# Shaping a helical minibinder for a DNA methyltransferase

A histidine flanked by leucines marks the binding site on methylated-DNA--protein-cysteine methyltransferase, here from core chlorophytes. The target sequence may represent one domain of the protein.

Target: MVATASDGEKRQRPPTQHEQNVYKACSLIPEGKVSTYGALATILKSAPRAVGQALKRNPFAPEVPCHRVVSSSLHIGGFNGTWGKTSQVARKKEMLLMEDVSFETEDTVSATSVIPCAALAKLYNLHELSCKQPEDCQI

Starting binder: SPVLRFLSFIAEDEELMDMFLSYPKLIKFLRNPENRREIRKMVRKLRAAKSRKERRELILDFMQDILAQ

Predicted structure:
């Protein structure tokens, strides 16, 4: 019997430890707020590009809310704004507006909607200190 | 993770987050594995809540109950 082959579903490798950490930190960003690739990178002692690559692969959307992560300029169009011309950016803006995220301009999130890096870091560290068993550390 | 989910909810309100983090008793409650069932039940209530105002009230009540122990 070849049940897995007949489903047509593409298997994905399990997330790496770095990817799991990105998804945990991302999950702490509350509805109505955003963070940045740089802030997550700082918290995780990683790089913004590596964080972006992990979020691009996110298999847990929207439970892991990658749409709440924006560039350091607070522009929703990716690292250099080229995404501002795609349906993916339009969808991201729609999701943020539904969550009552404030925009300073058409495509730039208001600084008042940004959760401070230090606050997010405190929450991430508290969660990590609270993980005693593997099931406690699951996304 | 019920702890991860609970923390994401208190982050919605900066004053509530600051209050929670100021009480060692609340932090100890969250870190104690024996309290995971109670935290999981609270997360279910928070997910079912219809507004941020309702979630704030649920969290404040939860905090008061823990601090009263």
């Amino acid at each position: 019997m070849v049940a897995t082959a007949s489903d047509g579903e593409k298997r994905q490798r399990p997330p790496t430890q770095h990817e799991q950490n990105v998804y945990k930190a991302c999950s702490l960003i509350p509805e109505g707020k955003v963070s940045t690739y740089g802030a997550l990178a700082t918290i995780l002692k990683s790089a913004p590009r590596a964080v972006g690559q992990a979020l691009k692969r996110n298999p847990f959307a929207p439970e892991v809310p990658c749409h709440r992560v924006v560039s350091s300029s607070l522009h929703i169009g990716g690292f250099n704004g080229t995404w501002g011309k795609t349906s993916q950016v339009a969808r991201k803006k729609e999701m943020l507006l539904m969550e009552d995220v404030s925009f300073e301009t058409e495509d730039t999130v208001s600084a008042t909607s940004v959760i401070p890096c230090a606050a997010l870091a405190k929450l991430y560290n508290l969660h990590e200190l609270s993980c005693k068993q593997p099931e406690d550390c699951q996304i | 993770s019920p702890v991860l989910r609970f923390l994401s909810f208190i982050a919605e309100d900066e004053e509530l987050m600051d209050m929670f983090l100021s009480y060692p008793k609340l932090i100890k409650f969250l870190r104690n594995p024996e309290n995971r069932r109670e935290i999981r039940k609270m997360v279910r209530k928070l997910r079912a809540a219809k507004s941020r105002k309702e979630r704030r009230e649920l969290i404040l009540d939860f905090m008061q109950d823990i601090l009263a122990q």

All structures and binding changes here come from computer prediction, with no laboratory measurement.

That histidine, the target's H127, meets binder residues S1, V3, L4 and L7. The binder's first helix also covers target L28 and P30, while arginines reach the surrounding acidic loops. Each variant adds substitutions to the incumbent, the best design so far, and is compared with it.

## F20→I

This substitution is predicted to weaken binding. F20, in binder helix 2, has no stable target contact, whereas isoleucine reaches target L126. Elsewhere, binder S1 loses its hydrogen bonds to target H127 and D136, so the new contact may come at the cost of a shifted fit.

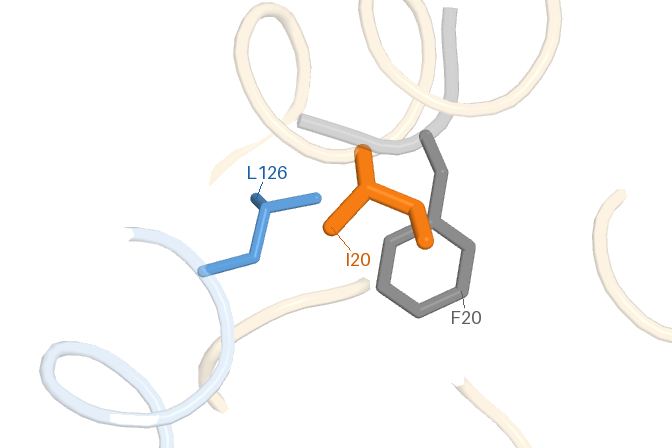
F20→I near target L126, with the old binder overlaid on the new pose (old side chain gray, new orange, target residues blue). These views use one predicted model apiece and draw its polar contacts as dashes; the text counts only contacts that most of the models share.

## D18→E

The longer acid is predicted to strengthen binding, and it joins the incumbent. Neither residue at this helix 2 position holds a target contact. Binder R31 gains a hydrogen bond to the backbone of target L129, and glutamate's greater helix propensity may help indirectly.

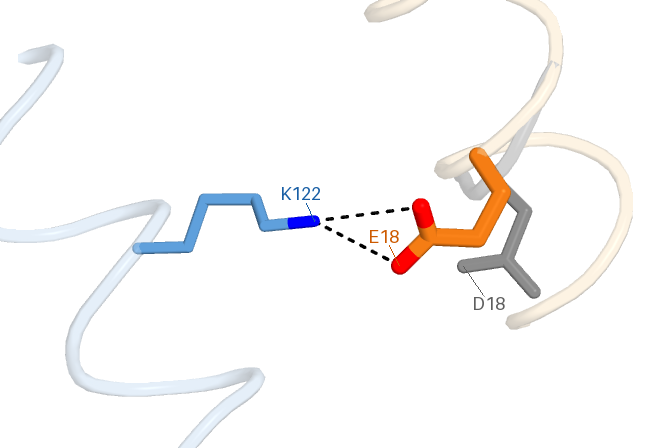
D18→E with target K122.

## R55→K

Predicted binding weakens sharply. Both residues only graze target E31 from binder helix 5, but binder L4 loses target I139 and binder R31 loses its new hydrogen bond. The local contacts do not explain so large an effect.

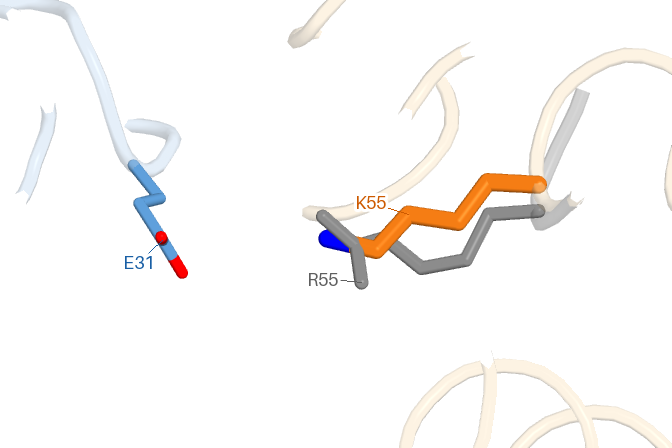
R55→K with target E31.

## F20→I with E18 present

On this incumbent, isoleucine is predicted to weaken binding greatly, and no reliable complex emerges. Both results at position 20 suggest that phenylalanine supports the binder's own fold in a way the smaller, branched residue cannot.

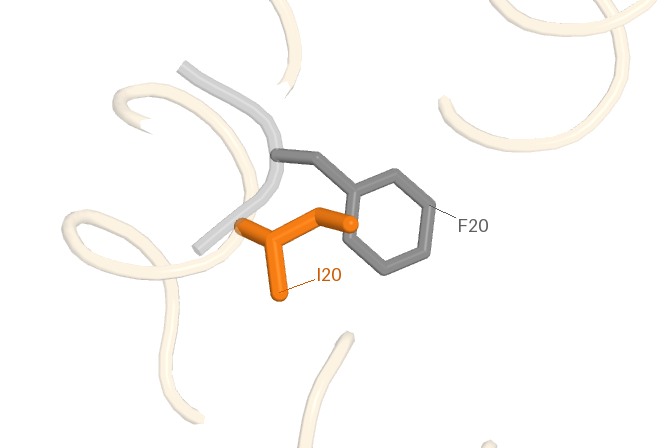
F20→I overlaid on the earlier pose, with no target residue close enough to draw.

## L30→N/R55→Q

The pair is predicted to weaken binding severely, leaving the pose uncertain. Binder L30, in helix 3, lightly touches target L126 and S130, and R55 lies near target E31. Losing either the hydrophobic side chain or the charge could be responsible.

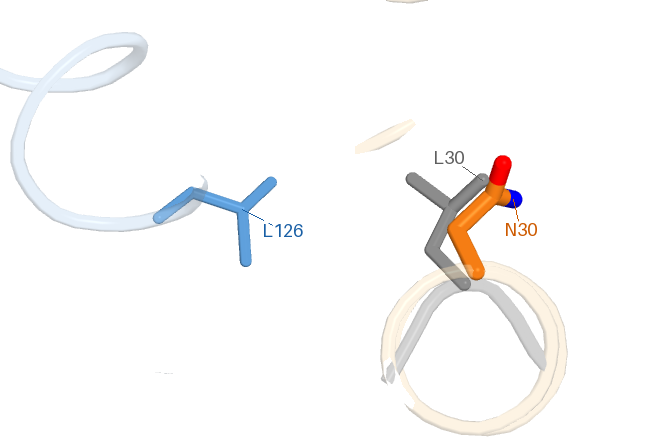
L30→N overlaid on the earlier pose, with target L126.

## A11→I/E12→G

Much weaker binding is predicted, without a dependable pose. Both original residues rest against target P30 from helix 1. Isoleucine may crowd that spot and glycine may loosen the helix, but their effects cannot be separated.

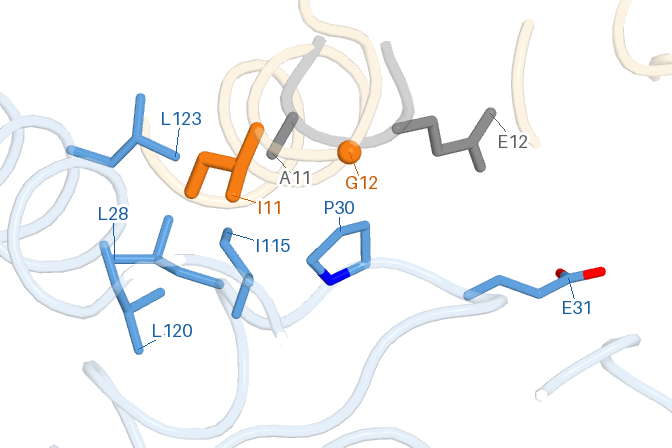
A11→I/E12→G overlaid on the earlier pose, with target L28, P30, E31 and L123 among the neighbors.

## V3→I/E12→K

Together these are predicted to weaken binding substantially. Binder I3 keeps target H127 and adds S130, while K12 keeps target P30 and removes a like-charge pairing with target E31. However, binder L7 and S8 both leave target L28, suggesting that helix 1 sits less well despite the local gains.

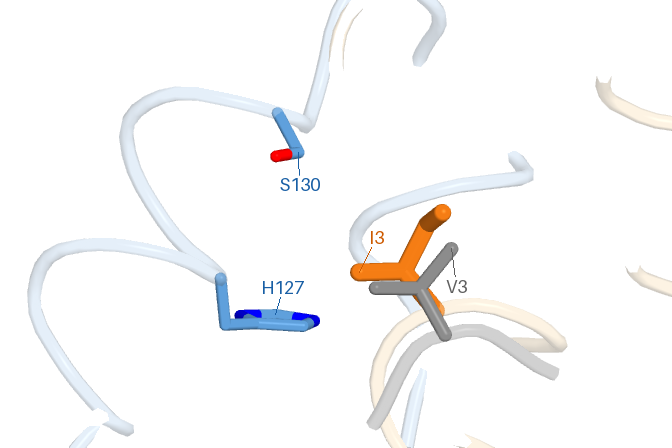
V3→I with target H127 and S130.

## R31→K

Predicted binding is essentially unchanged, so arginine stays. Lysine at this helix 3 position still lies against target L126 and S130 but lacks the hydrogen bond to target L129. That bond appears dispensable.

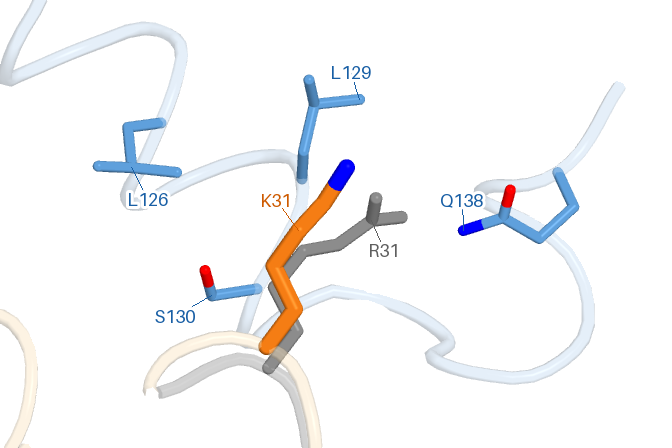
R31→K with target L126, L129, S130 and Q138.

## A11→I/R31→V

This combination is predicted to weaken binding greatly and yields no trustworthy pose. It adds bulk beside target P30 and shortens the side chain facing target L126 and S130. Both variants containing I11 fare badly, though neither isolates it.

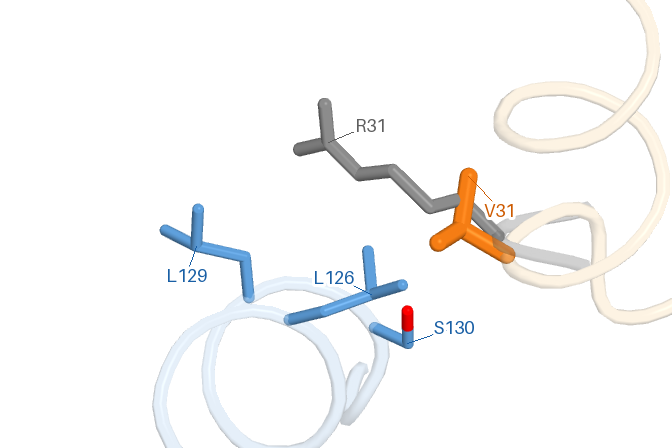
R31→V overlaid on the earlier pose, with target L126, L129 and S130.

## R36→Y

Tyrosine is predicted to weaken binding markedly. From binder helix 4, R36 forms a salt bridge with target D136 and a hydrogen bond to the backbone of target S130. The neutral ring merely brushes D136, and losing both polar links plausibly explains the decline.

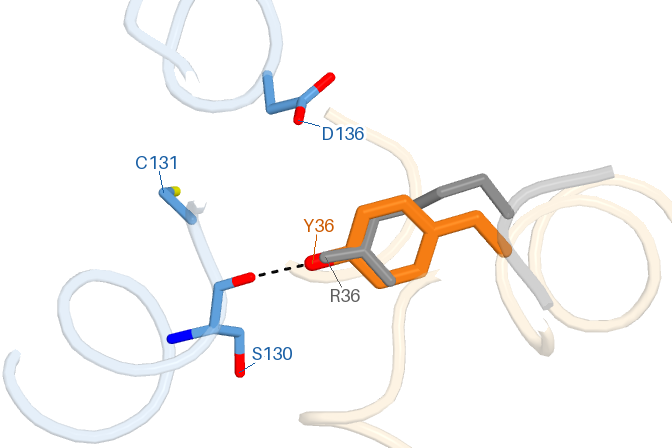
R36→Y with target S130, C131 and D136.

## Y23→L

Leucine is predicted to strengthen binding and is carried forward with E18. Neither side chain in this binder loop has a lasting target contact, and binder R31 even loses its bond to target L129. The contacts leave the gain unexplained.

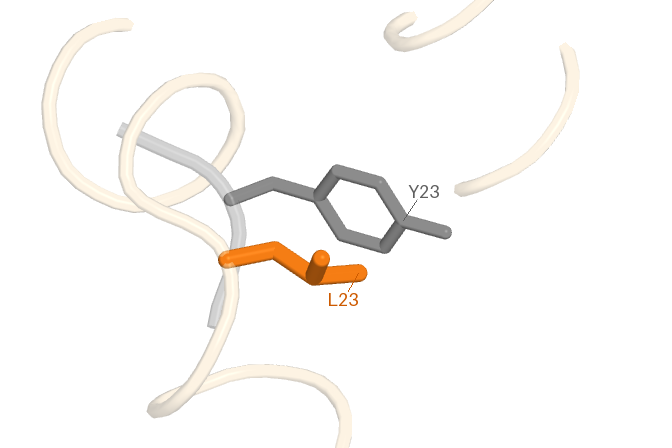
Y23→L, with no target residue close enough to draw.

## R31→P

The prediction is for far weaker binding. Proline touches target L126, L129 and S130, but binder I27 loses target L126 and binder S8 loses target L28. Unlike lysine, proline lacks a backbone amide hydrogen and may distort helix 3.

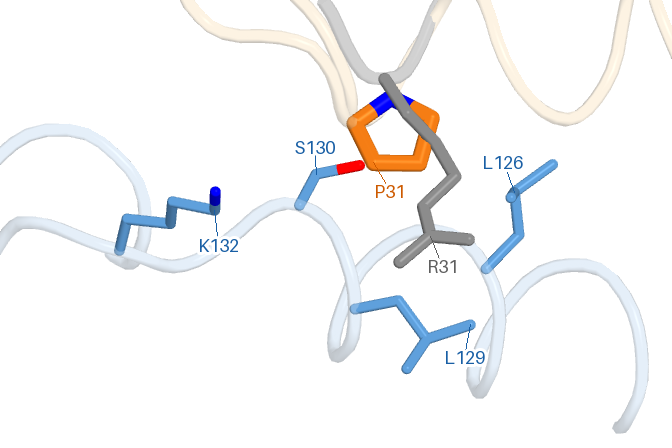
R31→P with target L126, L129, S130 and K132.

## I27→A/M42→L

These substitutions are predicted to strengthen binding, and both enter the incumbent. Binder position 27 trades target L126 for L129, while position 42, in helix 4, has no steady contact before or after. Binder L26 now meets target L126, and binder L30 meets target S130. Alanine may let helix 3 settle differently, although L42 could also contribute.

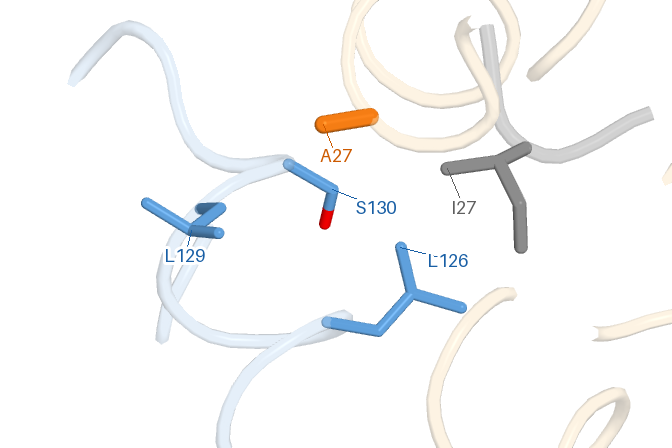
I27→A with target L126, L129 and S130, the old binder overlaid on the new pose.

## L4→D/R52→Y

Binding is predicted to weaken drastically, and the pose becomes unreliable. Binder L4 nestles among target K24, S27, L28, H127 and I139, where an aspartate would be costly to bury. Tyrosine also removes the charge that binder R52 offers target E31 and D100, so the cause is not isolated.

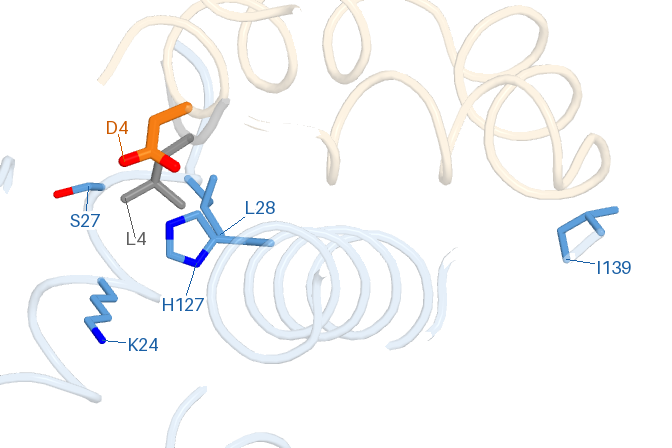
L4→D with target K24, S27, L28, H127 and I139.

## S8→W

The large ring is predicted to weaken binding considerably. It retains serine's contact with target L28 and adds hydrogen bonds to the backbone of target S27 and I29. Yet binder L7 loses target L28 and binder E12 loses target P30, as though the bulk displaces helix 1.

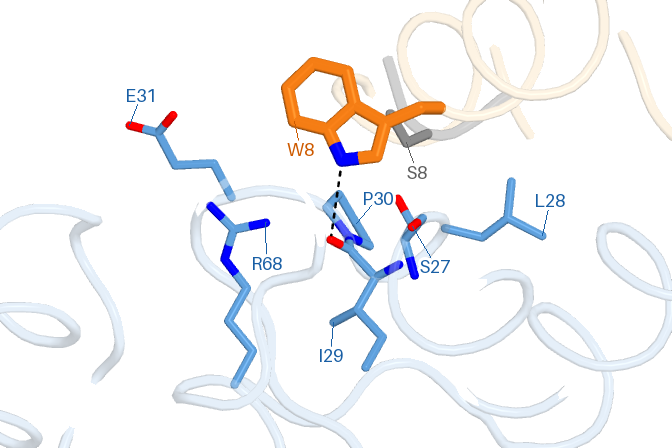
S8→W with target S27, L28, I29, P30, E31 and R68.

## L30→I

Even this isomer is predicted to weaken binding sharply. Isoleucine keeps target L126 but loses S130, while binder L26 parts from target L126 and binder A27 and R31 lose their links to target L129. Branching beside the backbone probably disturbs the seating of helix 3.

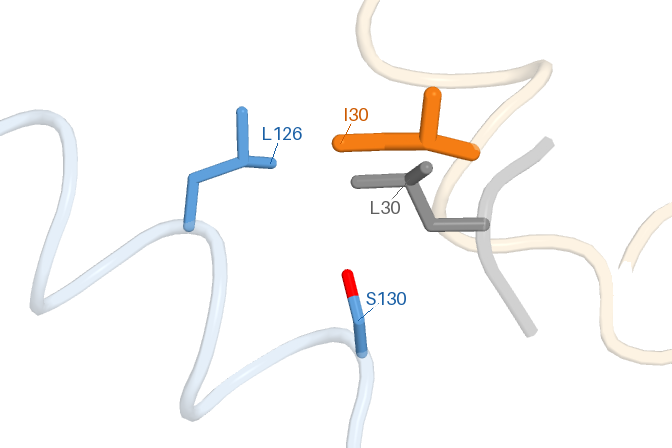
L30→I with target L126 and S130.

## R52→K

Predicted binding hardly moves, and the incumbent stands. From helix 5, arginine forms salt bridges with target E31 and D100 and a hydrogen bond to the backbone of target E99. Lysine holds none of these, so they may contribute little, or a nearby positive charge may suffice.

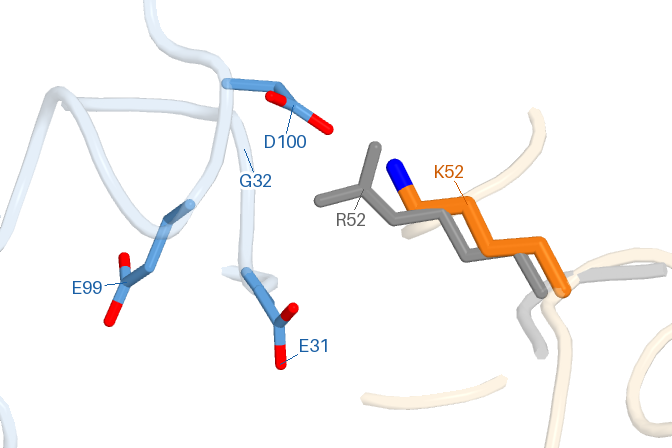
R52→K with target E31, G32, E99 and D100.

## S8→A

Removing the hydroxyl is predicted to weaken binding greatly. Alanine only skims target S27 and L28, and binder L26 and A27 lose target L126 and L129, respectively. Since tryptophan also fares badly, serine's particular size and polarity seem to matter, though the contacts do not show exactly why.

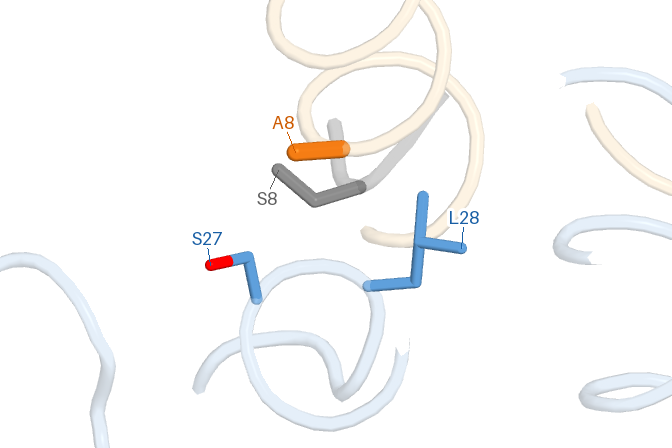
S8→A with target S27 and L28.

## M17→S/L21→F

The pair leaves predicted binding about level and is not adopted. In helix 2, serine gives up methionine's contacts with target A119 and L123, while phenylalanine keeps target K122 and L123 and adds L126. A loss and a gain may cancel.

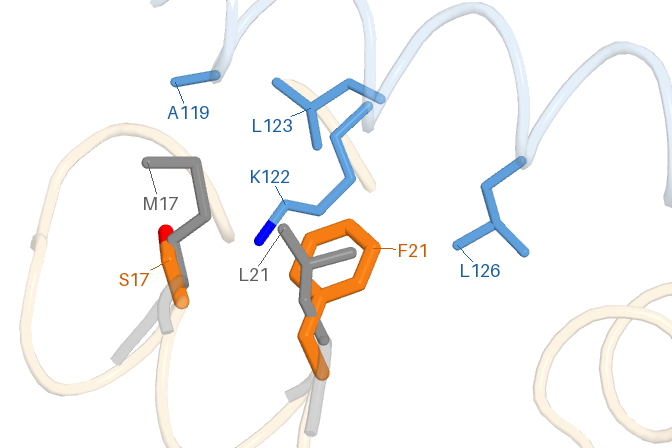
M17→S/L21→F with target A119, K122, L123 and L126.

## The final design

The best design carries D18→E/Y23→L/I27→A/M42→L. It has a confidently modelled interface and is predicted to bind far more strongly than the start. Of these four binder residues, only A27 holds a steady target contact.

Final binder: SPVLRFLSFIAEDEELMEMFLSLPKLAKFLRNPENRREIRKLVRKLRAAKSRKERRELILDFMQDILAQ

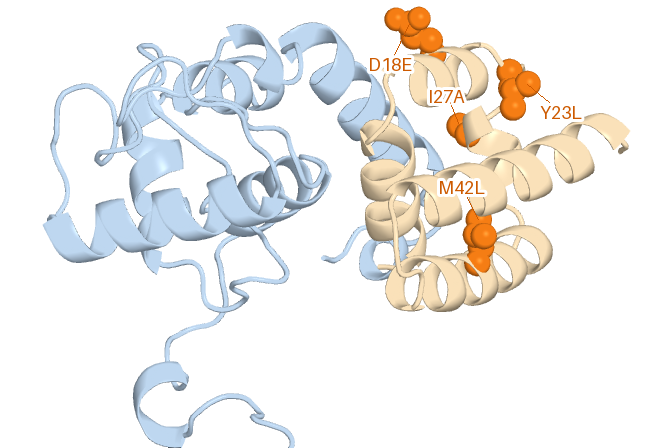
The final complex, with the target pale blue, the binder pale orange and the substituted side chains as orange spheres.

## What the target asks of a binder

The predictions favor a closely fitted first helix, with hydrophobic binder residues V3, L4 and L7 around target H127 and the latter two also on target L28. Serine is preferred at binder position 8, and A11 and E12 are best retained against target P30.

Along the target helix from A119 to S130, the modelled interface uses nonpolar side chains at binder positions 17, 21, 26, 27 and 30. Leucine is favored over isoleucine at 30, and the small A27 accompanies a predicted gain. At the rim, the predictions favor arginine at binder positions 36 and 55, facing target D136 and E31, while 31 and 52 tolerate lysine. Binder R5 and R47 pair with target E63 but are untested.

The changes to avoid in the binder, by these predictions, are isoleucine at 20 or 30, proline at 31, tyrosine at 36, lysine at 55, and alanine or tryptophan at 8. A new contact is a poor guide when its neighbors lose theirs, and positions without direct contacts, such as 18 and 23, can still improve predicted binding.